The target is an SOS response-associated peptidase family protein from Microbacterium.

Target sequence: MPSINSRSETLETRFKARPLPARAIVPASYWREMQKPSKRWVHLALPGEELIGMAAVLQRGRAEDGTEYTCYSLVMQEAAAHIADVHDRMPVLVPQDFAGEWLTSEAPAVELIDAARAAAFPLAERVIARPQGSHRPLRRRSSKRRHRVAERLAPRMNQEVQGPGASQGFSWAATR

Starting binder sequence: MIVRAFADGREIPLPLAAVFYDPENGILAVPAASFKDADEIRLEFYDEEGNLLRTMILLRKSR

Computed backbone of the complex, before any changes:
Amino acid sequence: MPSINSRSETLETRFKARPLPARAIVPASYWREMQKPSKRWVHLALPGEELIGMAAVLQRGRAEDGTEYTCYSLVMQEAAAHIADVHDRMPVLVPQDFAGEWLTSEAPAVELIDAARAAAFPLAERVIARPQGSHRPLRRRSSKRRHRVAERLAPRMNQEVQGPGASQGFSWAATR
Amino acid sequence: MIVRAFADGREIPLPLAAVFYDPENGILAVPAASFKDADEIRLEFYDEEGNLLRTMILLRKSR
Repeated sequence: MPSINSRSETLETRFKARPLPARAIVPASYWREMQKPSKRWVHLALPGEELIGMAAVLQRGRAEDGTEYTCYSLVMQEAAAHIADVHDRMPVLVPQDFAGEWLTSEAPAVELIDAARAAAFPLAERVIARPQGSHRPLRRRSSKRRHRVAERLAPRMNQEVQGPGASQGFSWAATR
Repeated sequence: MIVRAFADGREIPLPLAAVFYDPENGILAVPAASFKDADEIRLEFYDEEGNLLRTMILLRKSR
């Protein structure tokens, strides 16, 4: 299922007093951003790679053959100041005690998104950015090293949940 | 990866806990329906050998 990123400010403008569409939380251990101008990949996570719930909105579509499908968009916000030099946007990180409100609220989009950003602030402040060179399986080279990836909850999901610069424009299974 | 979901401690089928689930790519999206009659959803994530890797707690309401 494809995904795209949506800026929280754009969602507020688009929906204003209406509720957001169906929502979800996407679990992840980390995300990555390409830091500019160096163009180095940077690994962003909570200490110990504690699981983070990323706020998402769902979109439904219909393929040419009539098949219905669902896509998700990660909600993006202004990055916390201490990691803004990596990239100026970050996903909204939903704490466990806000998850139900994010998923079920019927509040206007402006109110819900503002609440989500406020709830996310303490988690965002805990994010650790770690520079990471080009990351190829060959550098790890060993099937013995698959152990690390398998132990980290959804290694592919963690690698695919990337910031706006990495995932935009390329996750269009919506045309599939 | 294997995911198990629990509503108020009672295991529920993953289709009820996930609107989108792609274990091969490790993508999961937890929908609102998971909280229909529960105050807590707990997700447990396992490796292929059955070892518990991580747990995530989602709560219906802020305390």

Every structure and binding effect described here is a computational prediction, not a measurement.

## Round 1: position 59

Problem: Is swapping L to I at position 59 of the binder something I'd regret ordering?

Solution: Probably; predicted binding gets far worse. Binder L59, on strand 5, rests against target Q96 and D97 and forms backbone hydrogen bonds with target Q96 and G100. With isoleucine, no reliable binding pose emerges. Its branching close to the backbone may disturb this fit against the target helix. The starting design remains the parent sequence, the best so far and the basis for the next swap.

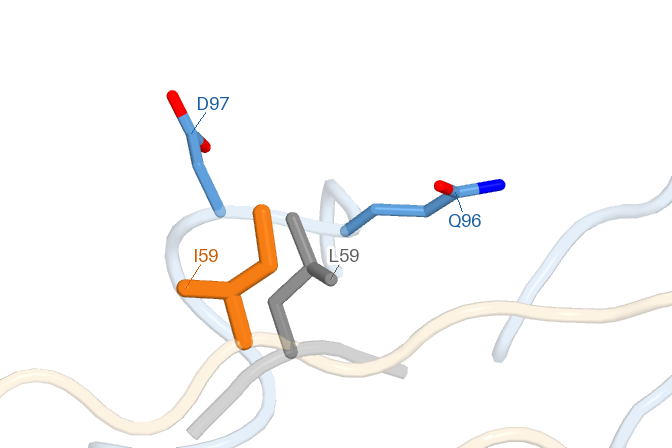
L to I at position 59, with the old side chain in gray, the new one in orange, and target Q96 and D97 in blue. Here and below, any dashes link polar atoms that lie close in one sampled model; the text counts only contacts that most of the models share.

## Round 2: position 45

Problem: F to M at position 45: keep or toss, binding-wise?

Solution: Toss; modelled binding worsens sharply. On strand 4, binder F45 touches target P27, L51 and L153. Methionine retains the first two but loses L153, and the binder shifts. A flexible chain seems a poor substitute for a broad ring on this hydrophobic patch.

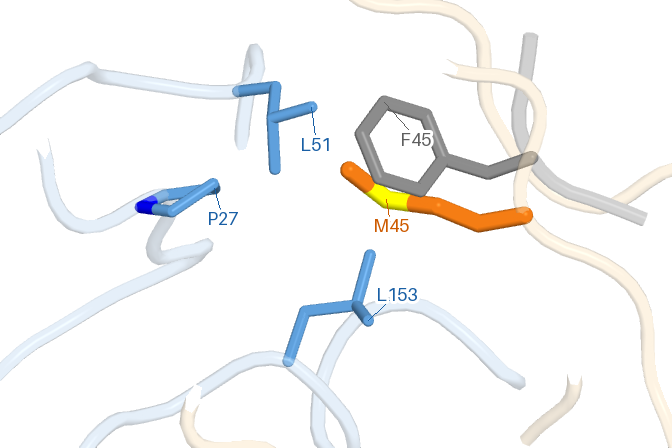
F to M at position 45, with target P27, L51 and L153.

## Round 3: position 25

Problem: How would you characterise the effect of N to D at position 25 on binding?

Solution: Unfavourable: predicted binding suffers greatly. Binder N25 sits in a loop with no lasting target contact, yet the aspartate variant cannot be placed with confidence. The side chains are similar in size, so the added charge may be responsible, though no contact shows how.

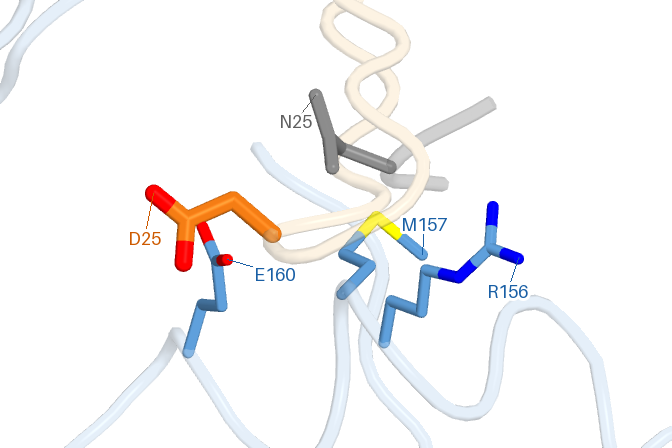
N to D at position 25, overlaid on the parent's pose, with target R156, M157 and E160.

## Round 4: positions 28 and 47

Problem: Would I regret ordering L to Y at position 28 together with D to F at position 47?

Solution: Probably; binding is expected to be far worse. Binder L28, on strand 3, lies against target P27, while binder loop residue D47 has no regular partner. The variant has no dependable pose. Tyrosine could crowd the proline, or phenylalanine could unsettle the loop, but their effects cannot be separated.

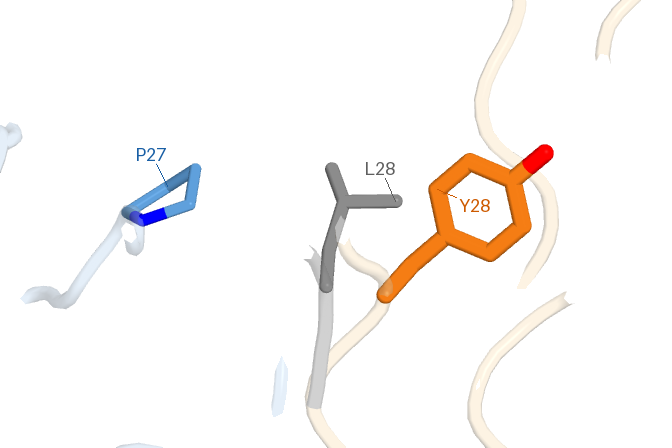
L to Y at position 28, overlaid on the parent's pose, with target P27.

## Round 5: position 25

Problem: N to S at position 25: keep or toss?

Solution: Keep; predicted binding improves greatly. Like asparagine, serine makes no persistent target contact. However, the binder repositions, and its I27 gains contact with target W172. A small, uncharged residue may let this loop settle in a way that helps the adjoining strand. S25 enters the parent sequence.

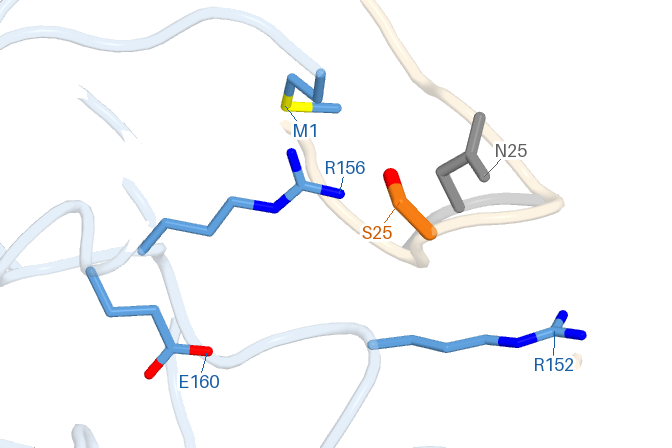
N to S at position 25, with target M1, R152, R156 and E160.

## Round 6: position 48

Problem: What effect does E to D at position 48 have on binding?

Solution: An unfavourable one: computed binding suffers badly. The swap preserves the negative charge and shortens a binder loop side chain by one carbon. The pose moves, but neither residue consistently touches the target, so the contacts leave this loss unexplained.

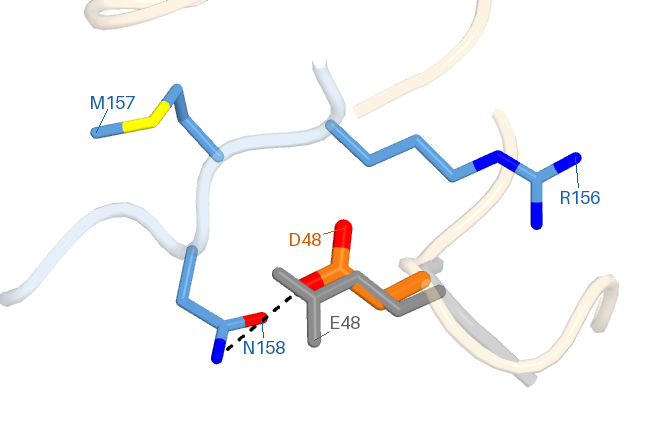
E to D at position 48, with the parent overlaid on the new pose, beside target R156, M157 and N158.

## Round 7: position 28

Problem: Is L to V at position 28 an order I'd regret?

Solution: Probably; predicted binding falls steeply. Binder L28 meets target P27, whereas the valine variant finds no convincing pose. With the neighbouring binder residues as they stand, the shorter side chain may seat strand 3 less well.

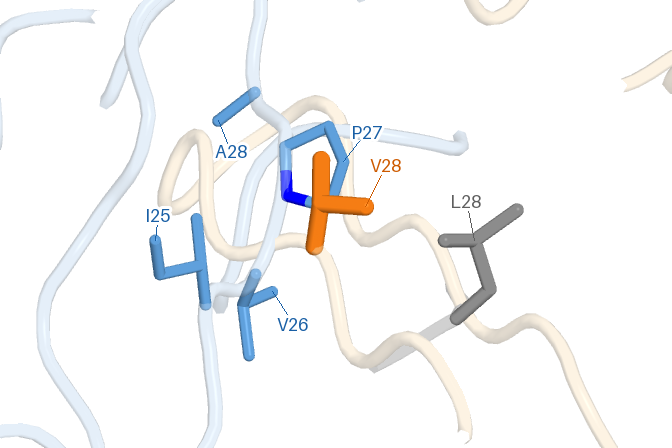
L to V at position 28, overlaid on the parent's pose, with target I25, V26, P27 and A28.

## Round 8: position 23

Problem: P to I at position 23: keep or toss, as far as binding goes?

Solution: Toss; modelled binding is much worse. Binder P23 has no stable target contact, yet replacing it leaves the pose uncertain. Proline restricts the backbone, so it may help indirectly by shaping the loop between strands 2 and 3.

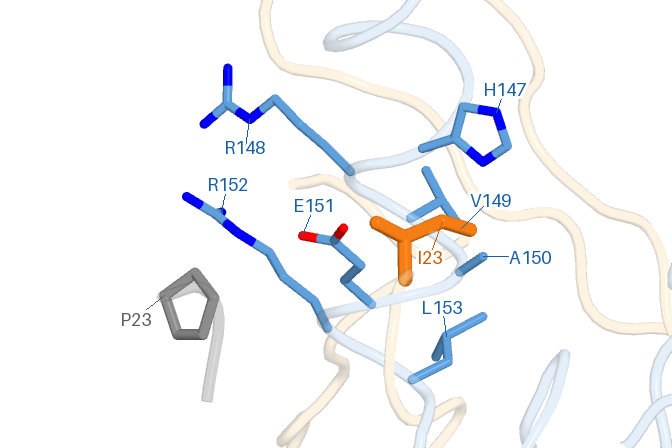
P to I at position 23, overlaid on the parent's pose, with target H147 through L153.

## Round 9: position 22

Problem: How would you characterise D to E at position 22 for binding?

Solution: Unfavourable: predicted binding suffers heavily. Binder D22, on strand 2, only grazes target W172, and glutamate holds no contact. The pose changes, separating binder F20 from target Y72 and binder I27 from target W172. Since the charge is unchanged, the extra length plausibly upsets this aromatic packing.

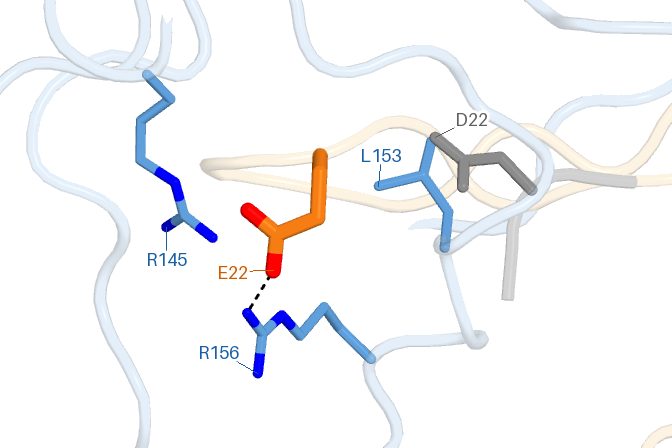
D to E at position 22, with the parent overlaid on the new pose, beside target R145, L153 and R156.

## Round 10: positions 29 and 48

Problem: Would I be sorry to order A to L at position 29 with E to Q at position 48?

Solution: Probably; computed binding gets far worse. Binder A29, on strand 3, brushes target A24, I25 and V26, while binder E48 has no steady partner. The variant yields no trustworthy pose. Leucine may be too bulky so near the target strand, though losing the loop's charge could also matter.

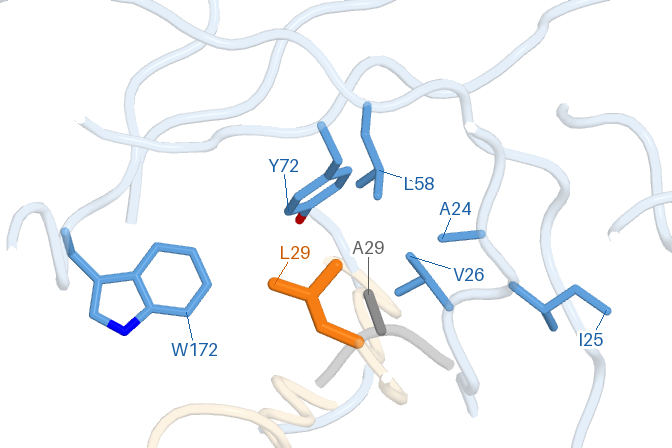
A to L at position 29, overlaid on the parent's pose, with target A24, I25, V26, L58, Y72 and W172.

## Round 11: positions 20 and 59

Problem: F to P at position 20 plus L to W at position 59: keep or toss?

Solution: Toss; expected binding worsens greatly. In the parent sequence, F20 on strand 2 leans on target Y72, and L59 both packs and hydrogen-bonds at the target helix around Q96. After the swaps, the binder's placement is unclear. Proline can disrupt a strand and tryptophan may overfill the leucine site, so either could be responsible.

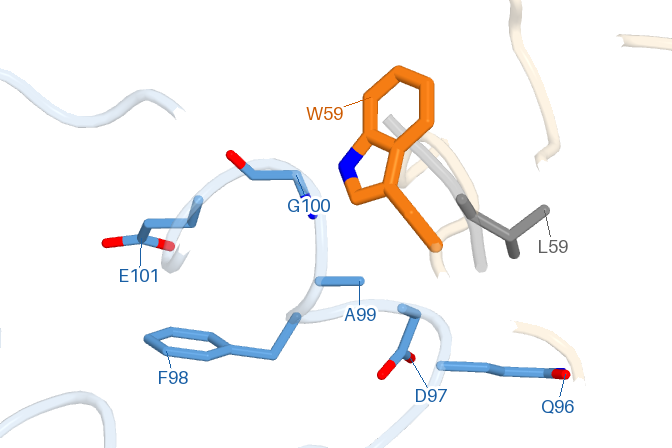
L to W at position 59, overlaid on the parent's pose, with target Q96 through E101.

## Round 12: positions 25 and 35

Problem: How do S to R at position 25 and F to V at position 35 together affect binding?

Solution: Unfavourably: predicted binding suffers severely. Binder S25 has no lasting contact, but binder F35 reaches from its loop to target A99, G100 and L103. No reliable pose remains. Valine may cover that helix surface poorly, and a large, charged residue may not suit position 25; neither swap is tested alone.

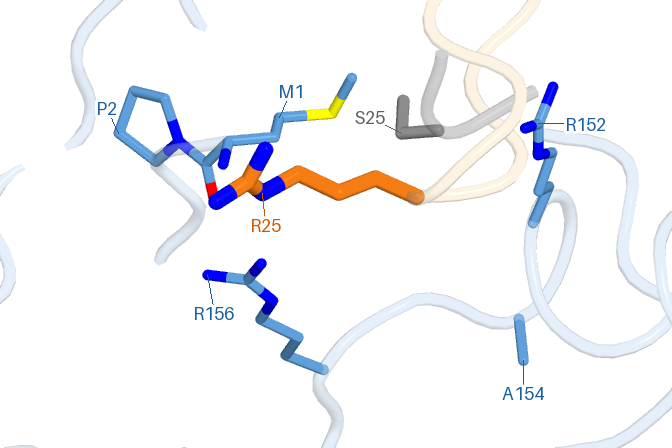
S to R at position 25, overlaid on the parent's pose, with target M1, P2, R152, A154 and R156.

## Round 13: positions 27 and 28

Problem: Is I to Q at position 27 with L to V at position 28 something I'd regret ordering?

Solution: No, it improves predicted binding. On strand 3, binder I27 touches target Y72 and W172. Glutamine gives up W172 but stays against Y72 and adds a hydrogen bond to it. Binder V28 preserves leucine's contact with target P27, and binder V19 regains a contact with target L58 that the starting design has.

Valine alone does badly in round 7, so glutamine appears to compensate for it or help it fit, perhaps because an amide can pair with tyrosine's hydroxyl. Glutamine alone is untested. Both swaps join S25 in the parent sequence.

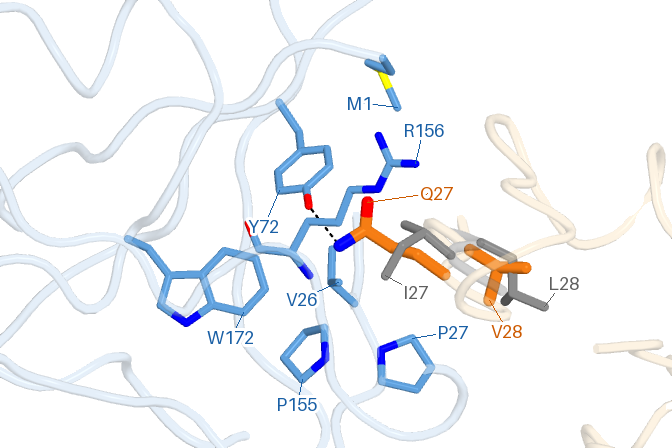
I to Q at position 27 and L to V at position 28, with target residues including P27, Y72 and W172.

## Round 14: position 16

Problem: L to G at position 16: keep or toss?

Solution: Toss; modelled binding worsens. Neither residue in this binder loop holds a target contact, but the pose moves. Binder R54 gains a hydrogen bond to the backbone of target G48, while binder V19 parts from target L58. Glycine may loosen the loop leading into strand 2.

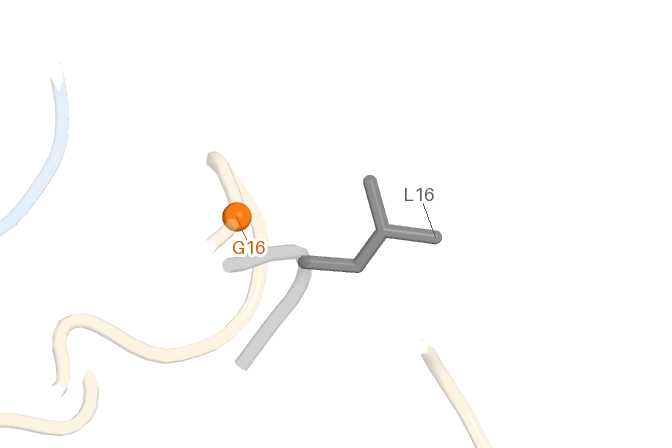
L to G at position 16, with the parent overlaid on the new pose and no target residue near enough to draw.

## Round 15: position 59

Problem: How would you characterise the binding effect of L to Y at position 59?

Solution: Unfavourable: predicted binding suffers greatly. Binder L59's packing with target Q96 and D97, and its backbone bonds to target Q96 and G100, give way to an uncertain pose. Together with the isoleucine and tryptophan variants, this suggests that the site depends on leucine's particular shape.

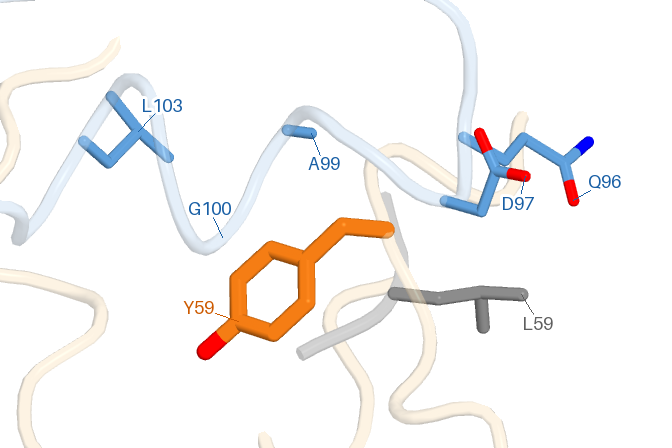
L to Y at position 59, with target Q96, D97, A99, G100 and L103.

## Round 16: position 58

Problem: Would I regret ordering L to A at position 58 of the binder?

Solution: Probably; computed binding gets much worse. Binder L58, on strand 5, bridges target I25 in a strand and A99 in a helix. The alanine variant cannot be positioned reliably, perhaps because a methyl group is too short to fill that hydrophobic space.

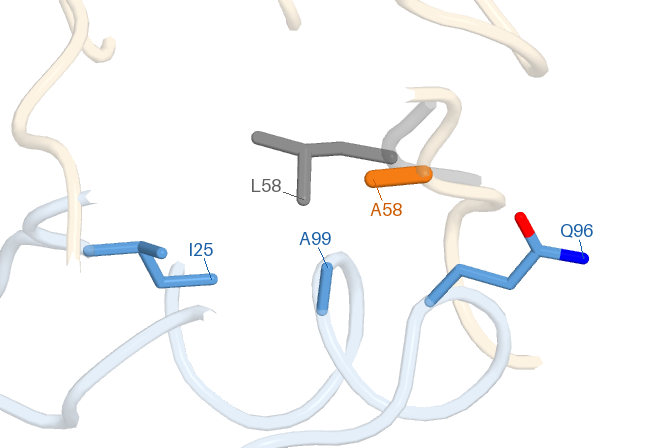
L to A at position 58, overlaid on the parent's pose, with target I25, Q96 and A99.

## What the predictions favour

The best design comes from round 13 and carries N to S at position 25, I to Q at position 27 and L to V at position 28. Its predicted binding is far better than the starting design's, and its interface is modelled with confidence.

Final binder sequence: MIVRAFADGREIPLPLAAVFYDPESGQVAVPAASFKDADEIRLEFYDEEGNLLRTMILLRKSR

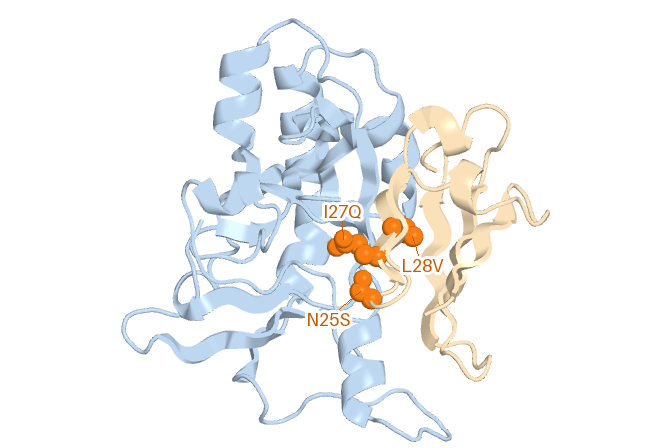
The final complex, with the target in pale blue, the binder in pale orange and the swapped side chains as orange spheres.

The predictions favour a hydrophobic binder face secured by hydrogen bonds. On strand 3, binder V30 pairs its backbone with target I25, and the polar Q27 bonds to target Y72. Binder V28, F45 and M56 gather around target P27, with the latter two also covering target L51. Position 45 does better with an aromatic ring than with methionine.

Along the target helix from Q96 to L103, the favoured design keeps leucines at binder positions 58 and 59, supported by nonpolar A32 and F35. Binder L59 and S62 supply backbone hydrogen bonds there. Elsewhere, binder R54 bonds to the backbone of target E49, and hydrophobic binder V19 and F20 meet target L58 and M1 respectively.

Binder residues with little or no contact matter too: the predictions prefer a small, neutral serine at 25 and retention of L16, D22, P23 and E48. They argue against charge at 25, trimming 58 to alanine, reshaping 59, or using valine at 28 without glutamine at 27. On weaker evidence from paired swaps, they also discourage proline at 20, added bulk at 28 or 29, and a smaller side chain at 35.